# Mutating a nanobody against a Rhizobium DUF1476 protein

The target is a DUF1476 domain-containing protein from Rhizobium.

Target sequence: MCIILSAFNNSLLNEGLKQGMLMITMRDRAQALEMKYTQEQTWLFRAEARRNKLIGLWAAETMGAQDPLGYATNLAEWGVEHPTDVQLIDRLRQDFTAANVVLNEDEITSRMHALLIEILEEMRT

Starting nanobody, numbered sequentially along the chain: QLQLVESGGGLVQAGGSMRLSCAASRNTFFYSMGWHRQAPGKQRELVAKIDFTKANYADSVKGRFTISRDNTKNTVYLQMNSLKVEDTAVYYCAAESFVSGSSYWGQGTQVTVSS

A model of the two together, with the target as the first chain:
């Protein structure tokens, strides 16, 4: 777009193009900020879903579940409707109790936080 | 960066046993950890991997090799039993992040099985 040539007498034309480019730049910057905010909300949602699926894979393997991918997918889908960390840990506690497997809640809480940060860092590259 | 250091290789007679260790420089909880090997003139091949607690093995080592991990020591082991001359290779520890898909490799340790 900025390749439109300066083949004309540039004095008056350049001033008009410069002011027009400035107004376009300001509008484009405002749109870019709005898109960036929307992308960040989408990225957080995606990162949390991915975190929950990875947690689900670990949980299923730890409990000896027959279908670890199915459990993890279900946990991630369930997490869409239950978005807090407390809700996820409550679900894991219930599932581990039903499987007669001890859940180290402090350890998994810490790993959930670190994992989310790692996923967000990977997505920003 | 994740650094991996193998140890435990050396010379062993056929039929013998050997245990390889792979120490990681940081926690590998959300990594697929594994062992690969490369014999002279051959392509590197997967020997064993462990995803959380689920282990997978190449057909050529199934029943003879066992992969395990100790997350408190950030260490992965390969127990090799009933060794054969064809197991002779450089053995590499490998890690693949479940998060990024990035792969990390150790420098390798030589295993030589003499008849």
């Amino acid at each position: 777009m900025c390749i439109i040539l300066s083949a004309f007498n540039n004095s008056l034309l350049n001033e008009g193009l410069k002011q027009g480019m400035l107004m376009i730049t300001m509008r484009d910057r405002a749109q870019a900020l709005e898109m960036k905010y929307t992308q960040e909300q989408t990225w957080l949602f995606r990162a949390e879903a991915r975190r929950n699926k990875l947690i689900g894979l670990w949980a299923a393997e730890t409990m000896g579940a027959q279908d670890p991918l199915g459990y993890a997918t279900n946990l991630a889908e369930w997490g869409v409707e239950h978005p807090t960390d407390v809700q996820l840990i409550d679900r894991l506690r219930q599932d581990f109790t039903a499987a007669n497997v001890v859940l180290n809640e402090d350890e998994i809480t810490s790993r959930m936080h670190a994992l989310l940060i790692e996923i967000l860092e990977e997505m920003r590259t | 960066q994740l650094q991996l250091v193998e140890s435990g290789g050396g010379l062993v007679q056929a039929g013998g046993s050997m245990r390889l260790s792979c120490a990681a420089s940081r926690n590998t909880f959300f990594y697929s950890m594994g062992w690969h090997r490369q014999a002279p003139g051959k392509q590197r091949e997967l020997v064993a991997k462990i995803d959380f607690t689920k282990a997978n093995y190449a057909d050529s080592v199934k029943g003879r090799f066992t992969i395990s991990r100790d997350n408190t020591k950030n260490t992965v082991y390969l127990q090799m039993n009933s060794l054969k001359v064809e197991d002779t290779a450089v053995y590499y520890c490998a890690a693949e992040s479940f998060v990024s898909g990035s792969s990390y490799w150790g420098q390798g340790t030589q295993v030589t099985v003499s008849s």

Every structure and outcome here is a computed view of the interface, with nothing measured in a lab.

## T53K/K54H

This CDR2 double mutation is predicted to be highly damaging. In the starting design, our first parent, both residues only graze target E61, and the variant cannot be reliably placed on the target. Such light contacts do not explain the loss.

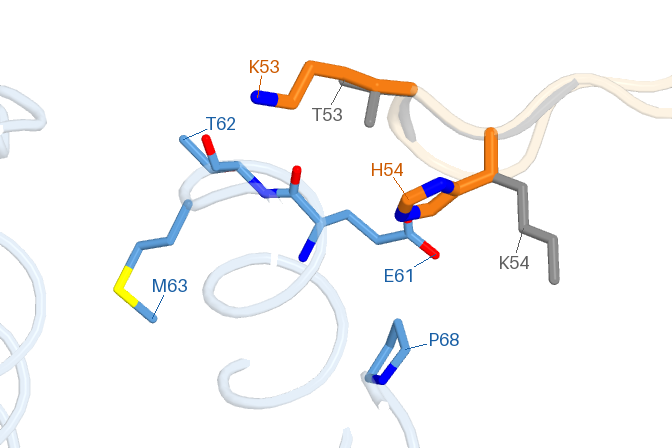
T53K/K54H overlaid on the parent's pose near target E61, T62 and P68, with old side chains gray, new ones orange and target residues blue. Only one of the repeated predictions is pictured each time, with dashes for its possible hydrogen bonds; a bond that most other predictions lack is treated as absent in the text.

## N27S/V99L

With N27S/V99L, predicted binding is much weaker. The parent's N27 hydrogen-bonds to target R111, while V99 nestles against target E118, I119 and E122 and makes a backbone hydrogen bond to target R50. The variant has no dependable pose. Serine may be too short, or leucine too bulky.

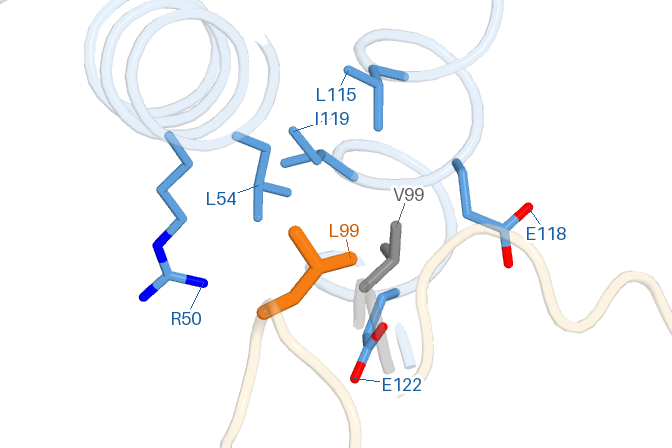
V99L among target R50, E118, I119 and E122.

## F29G/T53D

F29G/T53D makes the modelled interaction far weaker. The binder's F29 ring lies against target W58 and R111, both good partners for an aromatic group. Glycine removes that ring, aspartate adds negative charge near target E61, and either could explain why no convincing pose remains.

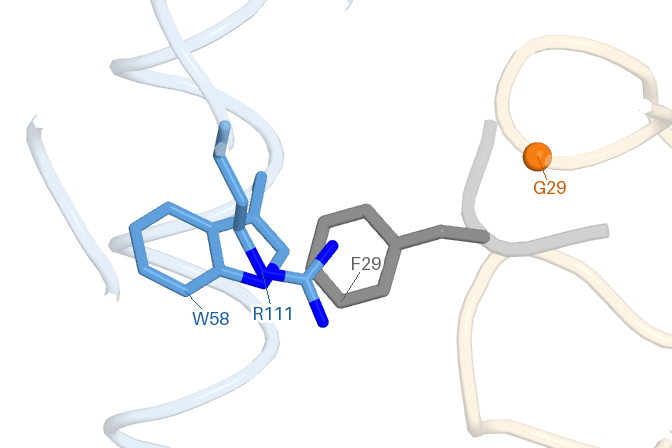
F29G beside target W58 and R111.

## F98M

F98M, in CDR3, is predicted to be highly advantageous. Phenylalanine only brushes target R50 and L54, whereas methionine settles against L54. Its flexible, nonpolar chain probably fits this helix surface better than a rigid ring. This variant becomes the parent.

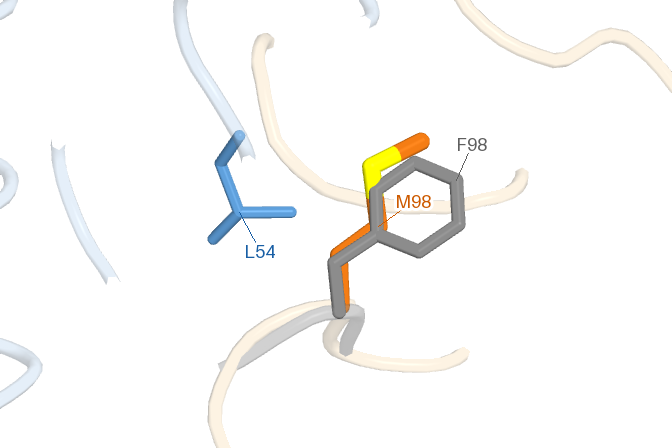
F98M beside target L54.

## M98L/S102R

Predicted binding is much weaker with M98L/S102R. Leucine trades methionine's close fit for glancing contact with target R50 and L54. Binder position 102, previously without a steady partner, only just reaches target T125. The lost packing is a plausible cause, though arginine may contribute.

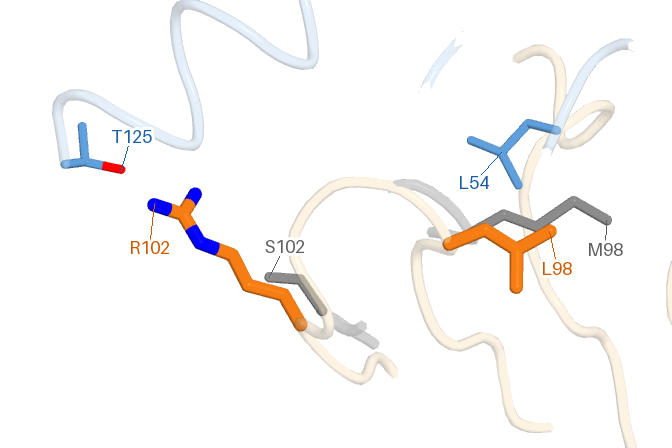
M98L/S102R with target L54 and T125.

## D51Q/S100I

Under D51Q/S100I, the modelled interaction gets far weaker. The parent's D51 skims target E61 and its S100 rests against target E122, but the variant's placement is uncertain. Both replacements are larger, so crowding at either site is possible.

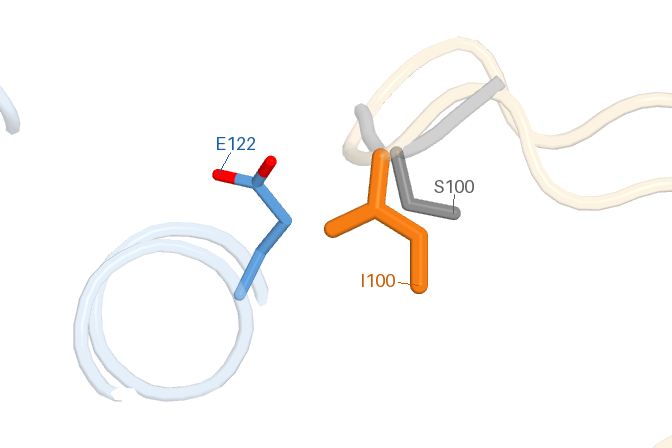
S100I overlaid on the parent's pose beside target E122.

## K54R/M98L

K54R/M98L is predicted to be very damaging. Where lysine leans on target E61, arginine forms a salt bridge and a backbone hydrogen bond with it. Yet leucine again makes little contact with target L54. Two poor variants now share M98L, suggesting that a branched chain cannot stand in for methionine.

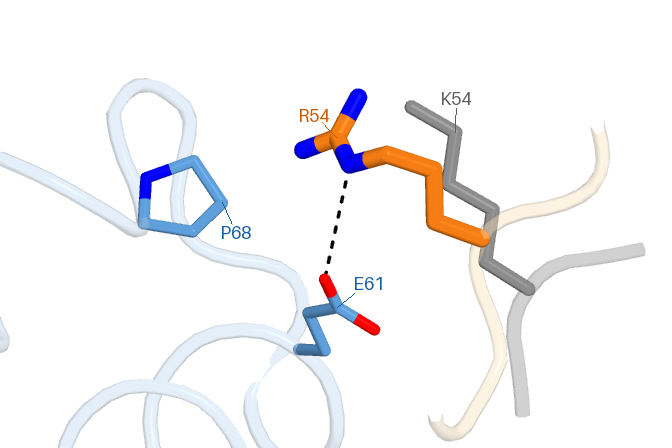
K54R near target E61 and P68.

## N27Q/V99K

N27Q/V99K leaves predicted binding far weaker. No trustworthy pose emerges. In this parent N27 only grazes target R111, while V99 keeps its close contacts. Lysine might seem suited to target E118 and E122, but its long, charged chain may fit badly against the nonpolar I119 beside them. Glutamine's share is unknown.

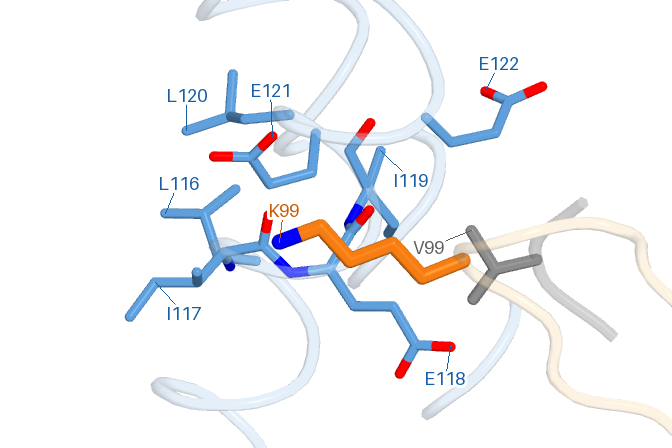
V99K overlaid on the parent's pose along target E118, I119 and E122.

## V99M

V99M is predicted to be damaging. Methionine keeps valine's contacts with target E118, I119 and E122 and adds L115, and binder Y31, S97 and S100 gain hydrogen bonds to E122. However, the backbone bond to target R50 disappears, as does binder F30's contact with target I55. The longer side chain may nudge the nanobody out of position.

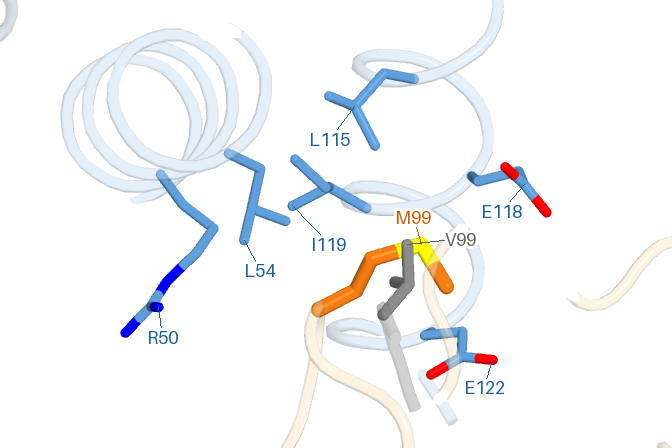
V99M among target R50, L115, E118, I119 and E122.

## M98Y

With M98Y, the modelled interaction gets much weaker. Methionine's fit against target L54 gives way to an uncertain pose. As with the original phenylalanine, a stiff ring seems less suited to this spot.

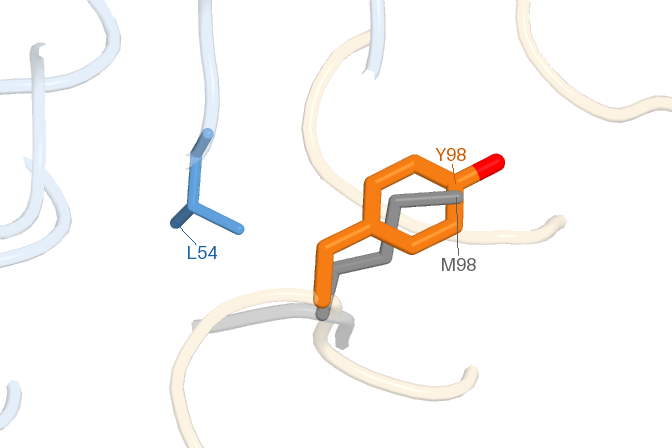
M98Y beside target L54.

## N27E

N27E is predicted to be severely damaging. Asparagine makes only marginal contact with target R111, and the glutamate variant has no reliable placement. Opposite charges might be expected to attract, so the contacts leave this result unexplained.

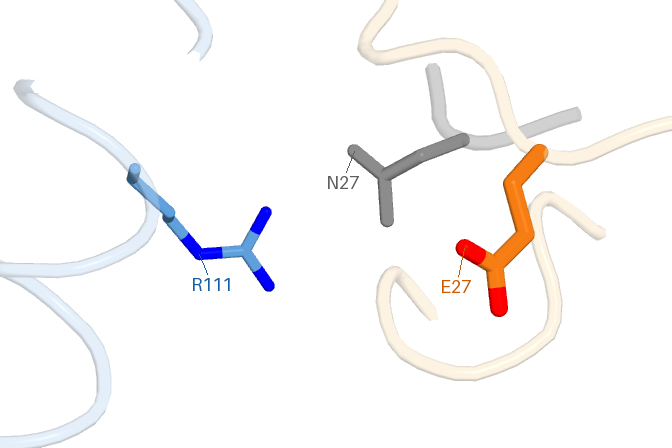
N27E overlaid on the parent's pose near target R111.

## S100N

S100N makes predicted binding much weaker. Asparagine sits against target E122 just as serine does, but binder F30 loses its contact with target I55. Extra bulk in CDR3 may shift how CDR1 meets the target.

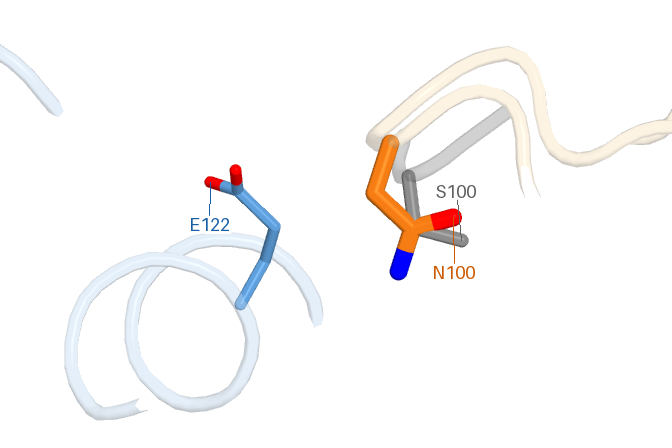
S100N beside target E122.

## T28V/S103T

T28V/S103T makes predicted binding stronger. Neither position touches the target consistently, before or after. Elsewhere, binder F52 gains a backbone hydrogen bond to target E61, and binder D51 comes close to that same glutamate despite their like charges. The benefit may be indirect, through loop shape. Both mutations pass into the new parent.

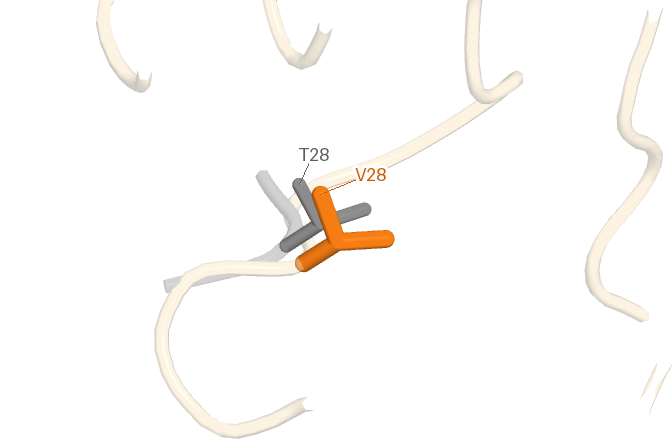
T28V, with no target residue close enough to draw.

## F29R/T53H

The modelled interaction gets far weaker with F29R/T53H. Arginine gives up the ring's contacts with target W58 and R111 and scarcely reaches A114. Histidine keeps threonine's backbone bond to target E61, presses against E61 and T62, and hydrogen-bonds to T62. Meanwhile, binder F30 moves from target L54 and I55 to A114 and E118, and binder M98 loses L54. The lost hydrophobic packing probably outweighs the new contacts.

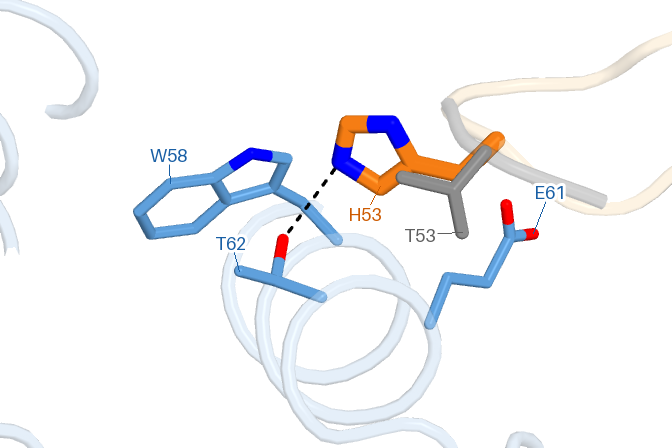
T53H near target W58, E61 and T62.

## D51S/K54R

D51S/K54R is predicted to be advantageous. Serine replaces a negative charge near target E61 with a hydrogen bond to it. Arginine retains lysine's backbone bond to E61, lies along target E61 and P68, and hydrogen-bonds to the backbone of target A65, although binder F30 loses target L54. Relieved repulsion, arginine's reach or both could account for the gain, and the pair is carried forward.

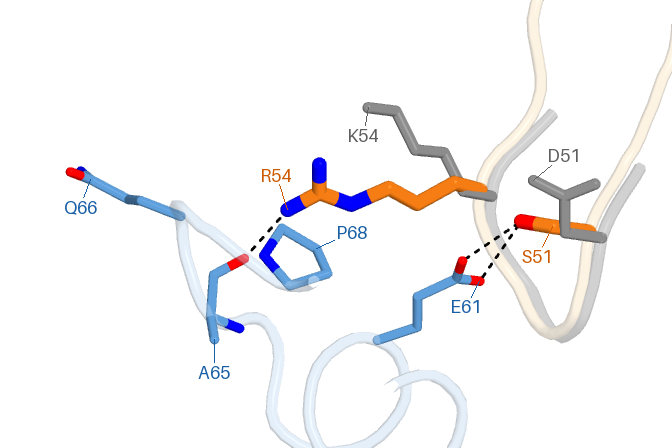
D51S/K54R with target E61, A65, Q66 and P68.

## T53S/M98Y

With T53S/M98Y, predicted binding is weaker. Serine keeps one backbone hydrogen bond with target E61, but the other bond moves from E61's backbone to its side chain. Tyrosine, like methionine, rests against target L54. These similar contacts explain little, though the earlier M98Y result casts suspicion on the ring.

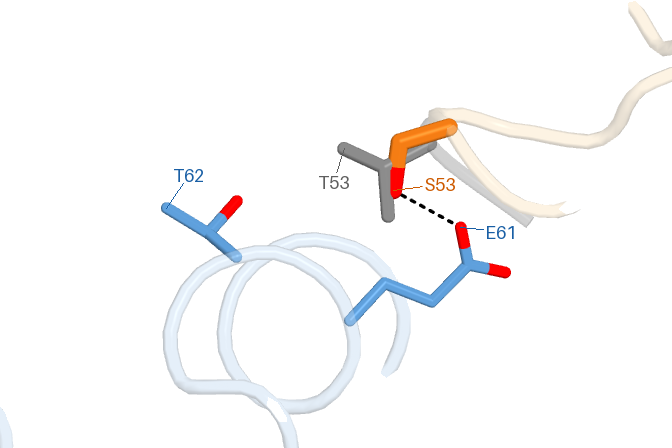
T53S near target E61 and T62.

## T28V/D51S/K54R/F98M/S103T

The best design overall combines these five mutations. Its predicted binding is far stronger than the starting nanobody's, and its interface is modelled with confidence.

Final sequence: QLQLVESGGGLVQAGGSMRLSCAASRNVFFYSMGWHRQAPGKQRELVAKISFTRANYADSVKGRFTISRDNTKNTVYLQMNSLKVEDTAVYYCAAESMVSGSTYWGQGTQVTVSS

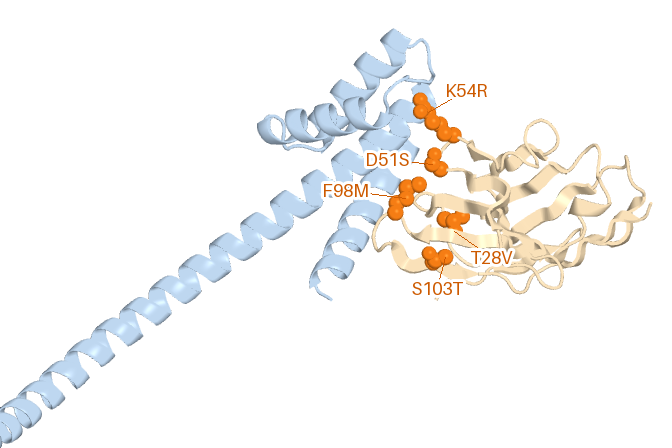
The final complex, with the target pale blue, the binder pale orange and side chains that differ from the start as orange spheres.

## What this target wants from a binder

The predictions favor nonpolar side chains against the target's helices. Binder F29 covers target W58 and R111, binder F30 meets target I55, R111 and L115, and binder F52 lies on target L57, W58 and E61. In CDR3, they favor flexible methionine at 98 against target L54, compact valine at 99 against target E118, I119 and E122 with its backbone bond to R50, and small serine at 100 beside E122.

Around target E61, the preferred binder residues are hydrogen-bond donors: S51, T53 and R54, with the support for S51 and R54 coming as a pair.

The predictions disfavor rings at binder position 98, longer side chains at 99 or 100, and glutamate at 27. Leucine at 98 and replacing F29 or T53 also look risky, though those changes appear only in double mutations. Extra hydrogen bonds or a salt bridge do not rescue predicted binding in variants that loosen the hold on target L54 or I55 through changes to the hydrophobic positions 29, 98 or 99.